A binder for this site on a nitroreductase from the Terrabacteria group has to cover an oily helical face, rich in leucine and methionine and studded with arginines, while also fitting the loops and strands beside it. The starting design was a 64-residue minibinder with three helices. All structures and binding effects described here were computed, and none was measured.

Target sequence: MKGVRSRRLLVWAMSRVHRALYRMSRGRAGSRMQGPVLLLTAVGRKTGRPRTTPLLYMYQGLNNGDGWAVIGSYGGDPRHPQWWLNLKADPNASVQIRSHKVTVRAREATGEERDRLWLGFVDMFPGYLQYERRTSRRFPIAVLEPKE

Starting binder, the first parent: MSEENAKNLIRLVELLEKGADTGFSDEEIVEVMSLLDALGQDEDEATRKAASYIWGAFVSIMQR

This is the structural model for those sequences.
Amino acid sequence: MKGVRSRRLLVWAMSRVHRALYRMSRGRAGSRMQGPVLLLTAVGRKTGRPRTTPLLYMYQGLNNGDGWAVIGSYGGDPRHPQWWLNLKADPNASVQIRSHKVTVRAREATGEERDRLWLGFVDMFPGYLQYERRTSRRFPIAVLEPKE
Amino acid sequence: MSEENAKNLIRLVELLEKGADTGFSDEEIVEVMSLLDALGQDEDEATRKAASYIWGAFVSIMQR
Repeated sequence: MKGVRSRRLLVWAMSRVHRALYRMSRGRAGSRMQGPVLLLTAVGRKTGRPRTTPLLYMYQGLNNGDGWAVIGSYGGDPRHPQWWLNLKADPNASVQIRSHKVTVRAREATGEERDRLWLGFVDMFPGYLQYERRTSRRFPIAVLEPKE
Repeated sequence: MSEENAKNLIRLVELLEKGADTGFSDEEIVEVMSLLDALGQDEDEATRKAASYIWGAFVSIMQR
């Protein structure tokens, strides 16, 4: 087994990571996320185990179906992201926003709802237009609705 | 630590150092967090603990 090599790699990595994190914490790191991030925890479709993925989101008001919208751009990769495939297999999930954890049920946005959400994501981050040029697949948009 | 996660850890270090120097693109932030998610599922406890620690520190810094 490569336990000694793994431990040495961890020590090496943690030293460099601590230094990087320290530098980011002393200065405002040059970039913030361009928009809010949630942590989505969904059931892995192959393993049955929880998988947690950070995603940019848009909050949906009560009149538009309460919850949070997330988009499966995967940077323009022709493949759908794993979190999307996992949610299609089992739409029960949870989200964490800062210290709040909320149980949700996912659904796919379609039709006019999807079109409005797409425009909102583009307004938040115009780079999604560039990602769209890289692939022929439409990016799925999921709405994560609170279950209580 | 799996071989895949050893590579993920090296990539994570590269991204964090780049971000500390010149900032992150949105894609780089998502990649950092995806790498941390993968590392947090490693069979090795030390690897999982490291990922959890880095995750908390990174999110705290970036979401302020």

## Variant 1

Glu27Asp, Ile61Leu and Met62Tyr together gave a poorer predicted binder. In helix 3, Ile61 had rested against target Leu21, Met24 and Ser25, whereas leucine reached only Met24, suggesting a mismatch in shape. Tyr62 gained target Pro54, and position 27 made no lasting contact in either form.

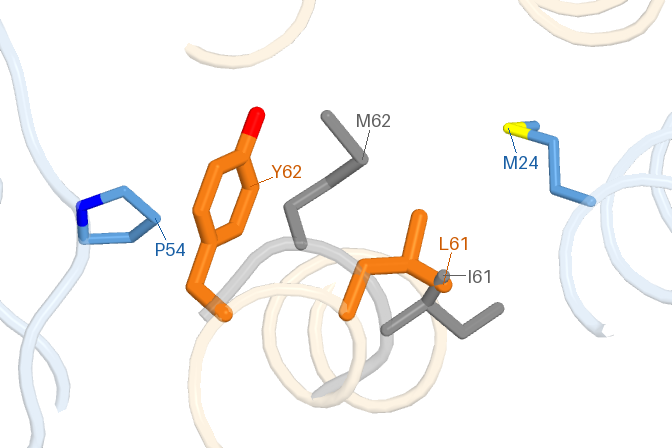
Ile61Leu and Met62Tyr near target Met24 and Pro54, with old side chains gray, new ones orange and target residues blue. The close-ups each come from a single predicted structure, whose polar contacts are dashed; the discussion ignores those that don't recur across predictions.

## Variant 2

Arg64Gln left predicted binding about level. The terminal arginine had no stable partner. Glutamine lay against target Tyr74, but the substitution was not kept.

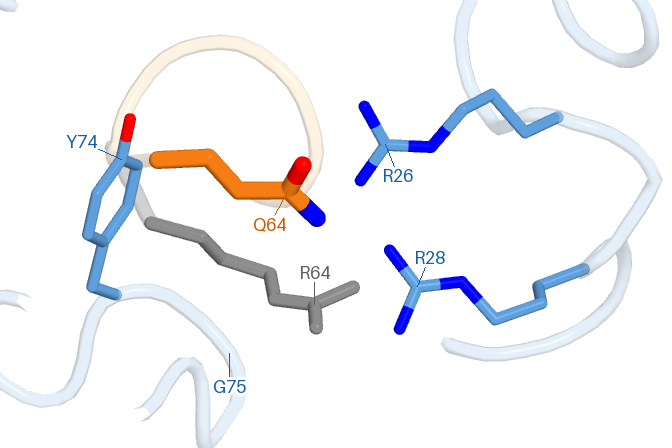
Arg64Gln with target Arg26, Arg28, Tyr74 and Gly75.

## Variant 3

Leu16Ala made a poorer predicted binder. The helix 1 leucine had leaned on target Val17, while alanine only grazed Val17, Ala20 and Met24. The binder shifted, perhaps to fill the vacated space.

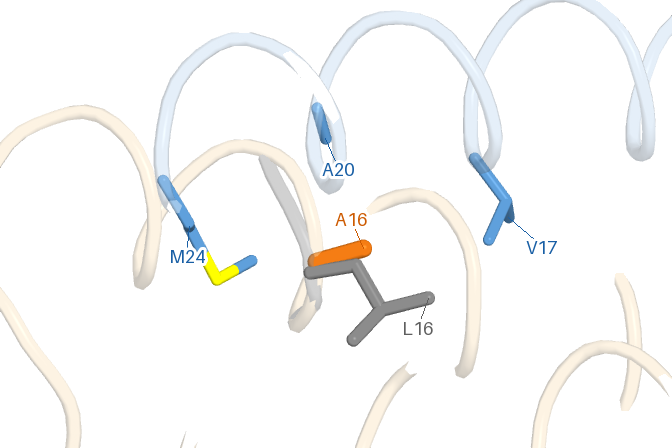
Leu16Ala with target Val17, Ala20 and Met24.

## Variant 4

With Leu9Ala, Met33Ile and Ile61Asn, the design became a far poorer predicted binder. No reliable pose emerged. Each helix had a hydrophobic contact altered: Leu9 had met target Leu9, Leu10 and Ala13, Met33 had met target Leu39 and Pro54, and Ile61 had covered the patch around target Met24. Shrinking, reshaping and adding polarity at once left the cause unresolved.

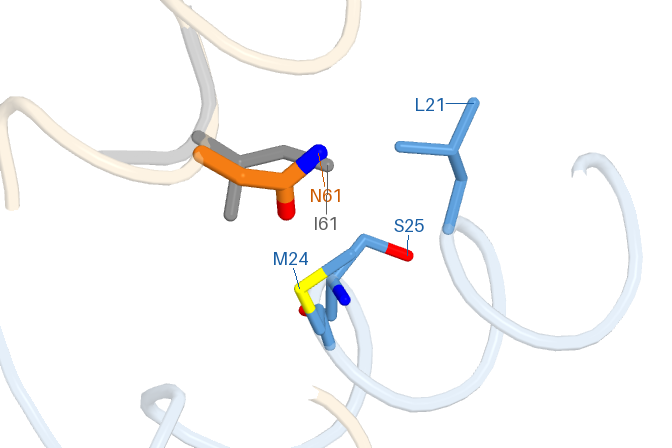
Ile61Asn laid onto the parent's pose, with target Leu21, Met24 and Ser25.

## Variant 5

Trp55Arg produced neither a better nor a poorer predicted binder. Where the helix 3 tryptophan had no persistent contact, arginine lay on target Val37 and hydrogen-bonded to the backbone of target Gly35. The parent was retained.

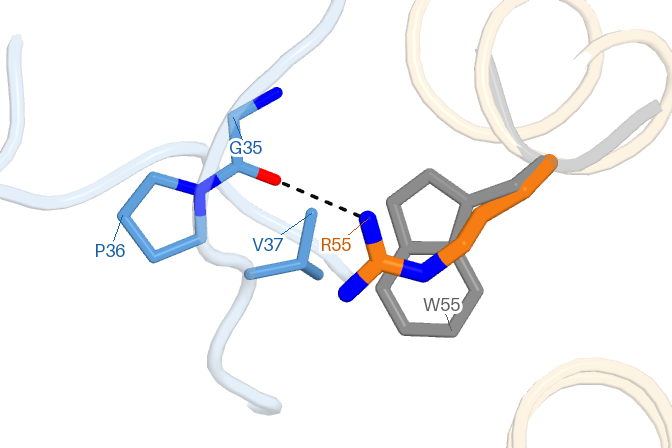
Trp55Arg with target Gly35, Pro36 and Val37.

## Variant 6

Combining Trp55Arg, Ala57Val and Arg64Gln yielded a better predicted binder, which became the parent. Arg55 again met target Val37, and Gln64 met target Tyr74. Val57 kept alanine's contact with target Leu21, offering more nonpolar surface. Binder Ser52, Gly56 and Phe58 also engaged target Arg32, Met33 and Pro54, respectively. Since the other two substitutions had been neutral alone, either valine or the combination may have seated helix 3 better.

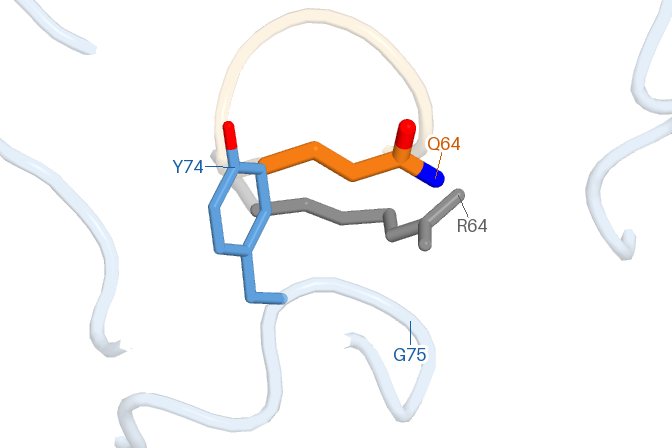
Arg64Gln with target Tyr74 and Gly75.

## Variant 7

Predicted binding hardly moved with Ala6Leu, Asp21Glu and Asp26Glu. Leu6 exchanged a contact with target Met1 for Ser6 and Leu9. Glu21 lost aspartate's salt bridge to target Arg23, while Glu26, in helix 2, preserved the hydrogen bonds to target Thr52. Gains and losses may have cancelled, and nothing was carried forward.

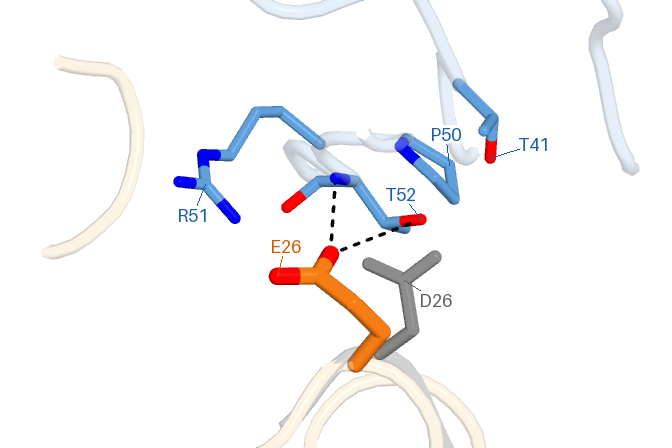
Asp26Glu with target Thr41, Pro50, Arg51 and Thr52.

## Variant 8

Met33Thr, Tyr53Phe and Gln63Ile resulted in a much poorer predicted binder. The complex could not be placed with confidence. Threonine shortened a side chain that had reached target Leu39, and phenylalanine lacked the hydroxyl for bonding to target His18. Gln63 had nestled against target Met33 and Leu55 with its backbone bonded to target Trp83, an arrangement that branched isoleucine might have disturbed. No single cause could be isolated.

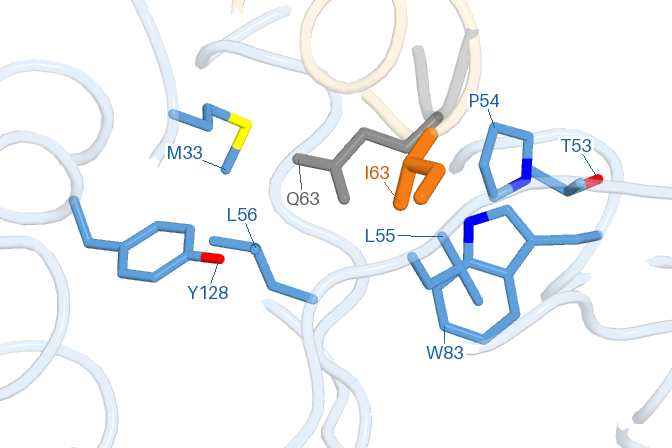
Gln63Ile laid onto the parent's pose, with target residues including Met33, Leu55 and Trp83.

## Variant 9

Ser52Phe was about as good a predicted binder as the parent, which stayed. The helix 3 serine's hydrogen bond to target Arg32 disappeared and the ring found no regular partner, so that bond seemed dispensable.

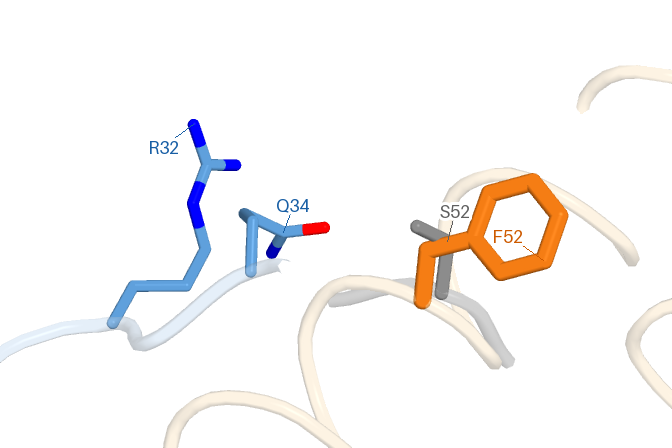
Ser52Phe with target Arg32 and Gln34.

## Variant 10

A better predicted binder came from Asp26Asn alone, and it became the parent. Aspartate had hydrogen-bonded to the side chain and backbone of target Thr52. Asparagine bonded to the backbones of both Pro50 and Thr52, still lying against target Arg51. An amide can donate hydrogen bonds to backbone carbonyls, which a charged carboxylate cannot, and this may explain why it helped where glutamate, in a mixed variant, had not. Binder Ile29 also gained target Pro54 as Phe58 lost it.

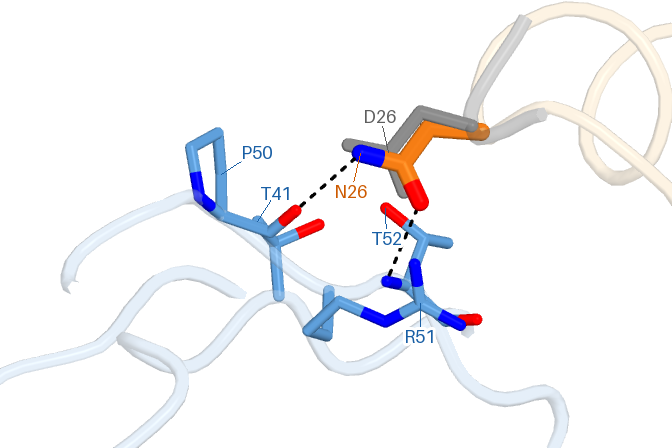
Asp26Asn with target Thr41, Pro50, Arg51 and Thr52.

## Variant 11

Ala6Gly, Met33Lys and Ala50Asp made the design a far poorer predicted binder. Lys33 gave up methionine's contacts with target Val37, Leu39 and Pro54, Asp50 pressed a charge against target Leu10 and Met14, and Gly6 only brushed target Leu9. The binder moved, and Asn26 lost its backbone partners. Charges facing nonpolar surfaces were a likely cause, though glycine could also have loosened helix 1.

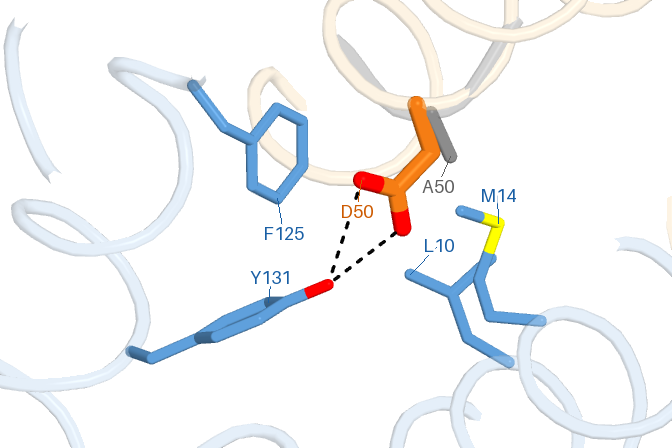
Ala50Asp with target Leu10, Met14, Phe125 and Tyr131.

## Variant 12

The set Asp37Arg, Gly56Ala and Ser60Arg gave a much poorer predicted binder. Position 37 in helix 2, previously free, now held a positive charge beside target Arg98. Ala56 touched target Arg32 but lost glycine's backbone hydrogen bond to target Met33. Arg60 kept serine's contacts with target Ser31 and Met33 and added Gly30. Repulsion, crowding of the target loop, or both could have been responsible.

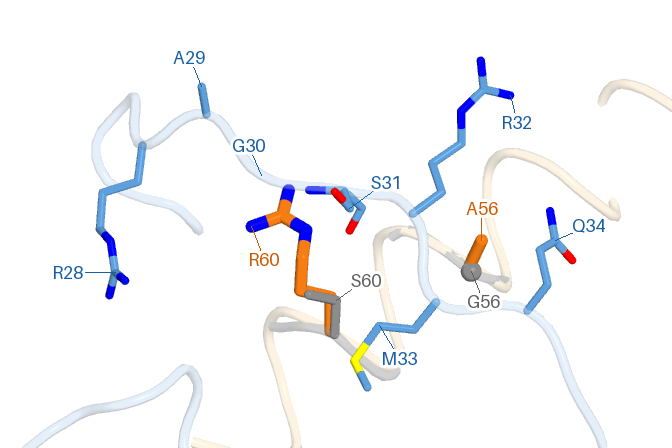
Ser60Arg and Gly56Ala beside the target loop from Arg28 to Gln34.

## Variant 13

Glu17Asp made little difference to predicted binding and was not adopted. The shorter helix 1 acid lost its packing against target Arg16 but kept the salt bridge, suggesting that charge mattered more than length.

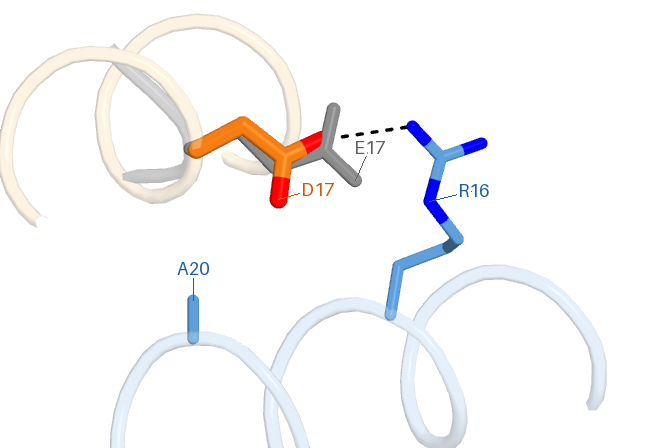
Glu17Asp with target Arg16 and Ala20.

## Variant 14

Leu16Ala, Asp21Ala and Tyr53Arg together made a better predicted binder, and all were carried forward. Ala16 still touched target Val17, now joined by binder Leu12, which may explain why a previously harmful substitution was tolerated. Ala21 gave up the salt bridge to target Arg23. Arg53 lost tyrosine's contacts with target Met14 and His18 and lay against target Arg32 despite their like charges, while binder Ala50 settled on Met14. These contacts did not readily explain the gain.

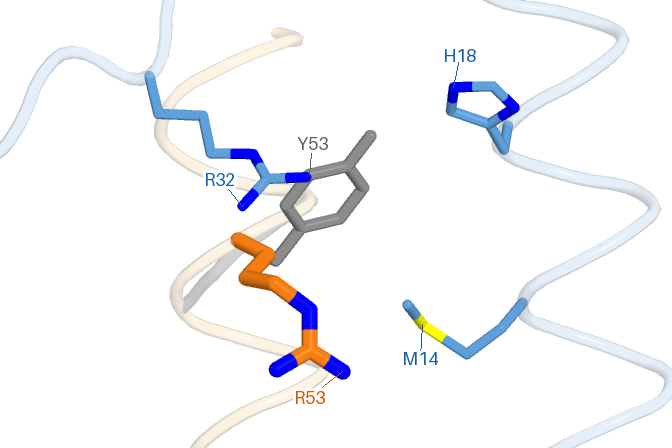
Tyr53Arg with target Met14, His18 and Arg32.

## Variant 15

A far poorer predicted binder followed from Glu17Lys, Gly56Val and Ile61Ala. Lysine broke the salt bridge to target Arg16. Val56 pressed against target Arg32, Met33 and Gln34 without glycine's backbone bond, and Ala61 only skimmed target Leu21, Ser25 and Ala29, which isoleucine had covered. Any of these could have contributed.

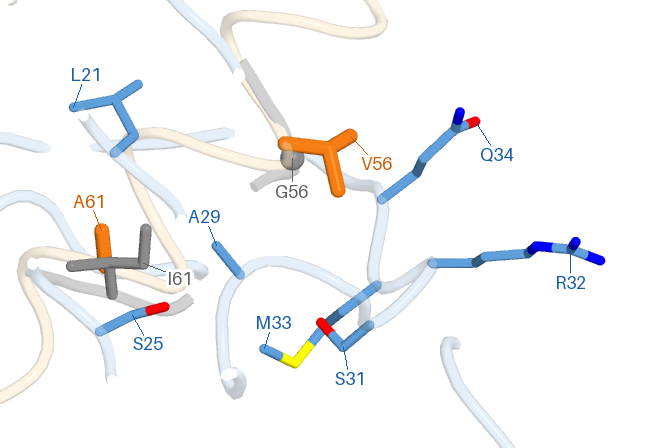
Ile61Ala and Gly56Val with target Leu21, Ser25, Ala29 and Ser31 to Gln34.

## Variant 16

With Met1Ala, Ala6Thr and Ala50Gly, predicted binding stayed roughly the same, and the parent stood. Ala1 lost target Leu10, and Gly50 withdrew from target Leu10 and Met14. Thr6 made firmer contact with target Leu9 and binder Thr47 reached target Leu10, possibly compensating.

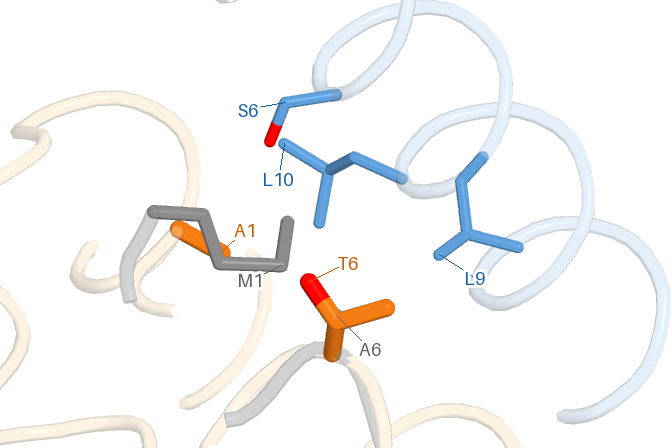
Met1Ala and Ala6Thr with target Ser6, Leu9 and Leu10.

## The final design

The best design was variant 14, a far better predicted binder than the start, with a confidently modelled interface. It carried Leu16Ala, Asp21Ala, Asp26Asn, Tyr53Arg, Trp55Arg, Ala57Val and Arg64Gln.

Final sequence: MSEENAKNLIRLVELAEKGAATGFSNEEIVEVMSLLDALGQDEDEATRKAASRIRGVFVSIMQQ

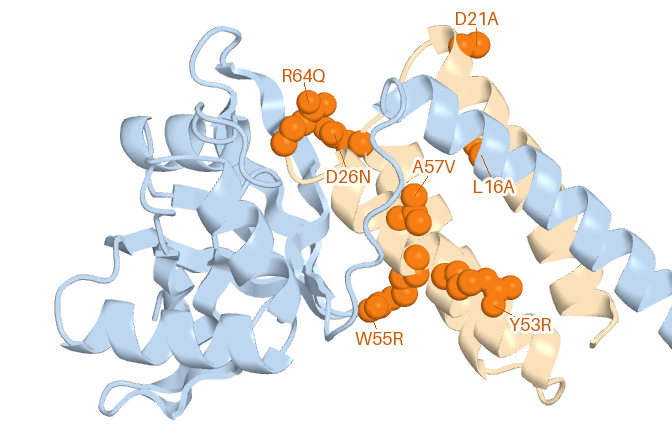
The final complex, with the target pale blue, the binder pale orange and side chains that differ from the start as orange spheres.

## What the target wants

The predictions favored nonpolar side chains along the target helix from Leu9 to Ser25, supplied by binder Leu9, Leu12, Val13, Phe24, Ile54, Val57 and Ile61. Binder Ile29, Val30, Met33 and Val59 covered the strand patch at target Val37, Leu39 and Pro54. Every variant replacing binder Met33 or Ile61 was a poorer predicted binder, although each carried other substitutions.

Among polar contacts, the clearest preference was for asparagine at binder position 26, facing the backbone of target Pro50 and Thr52. Either acid served at position 17, opposite target Arg16. Gly56 appeared to let helix 3 approach the backbone of target Met33, while Arg55, Gln63 and Gln64 bonded to target Gly35, Trp83 and Tyr74, respectively. Binder position 52 was permissive, and the salt bridge to target Arg23 was expendable.

On the evidence of combined substitutions, the predictions argued against charges at binder positions 33 and 50, larger side chains at 56, and positive residues at 17 or 37, near target arginines. Shrinking position 16 depended on its surroundings, and extra contacts alone did not reliably make a better predicted binder.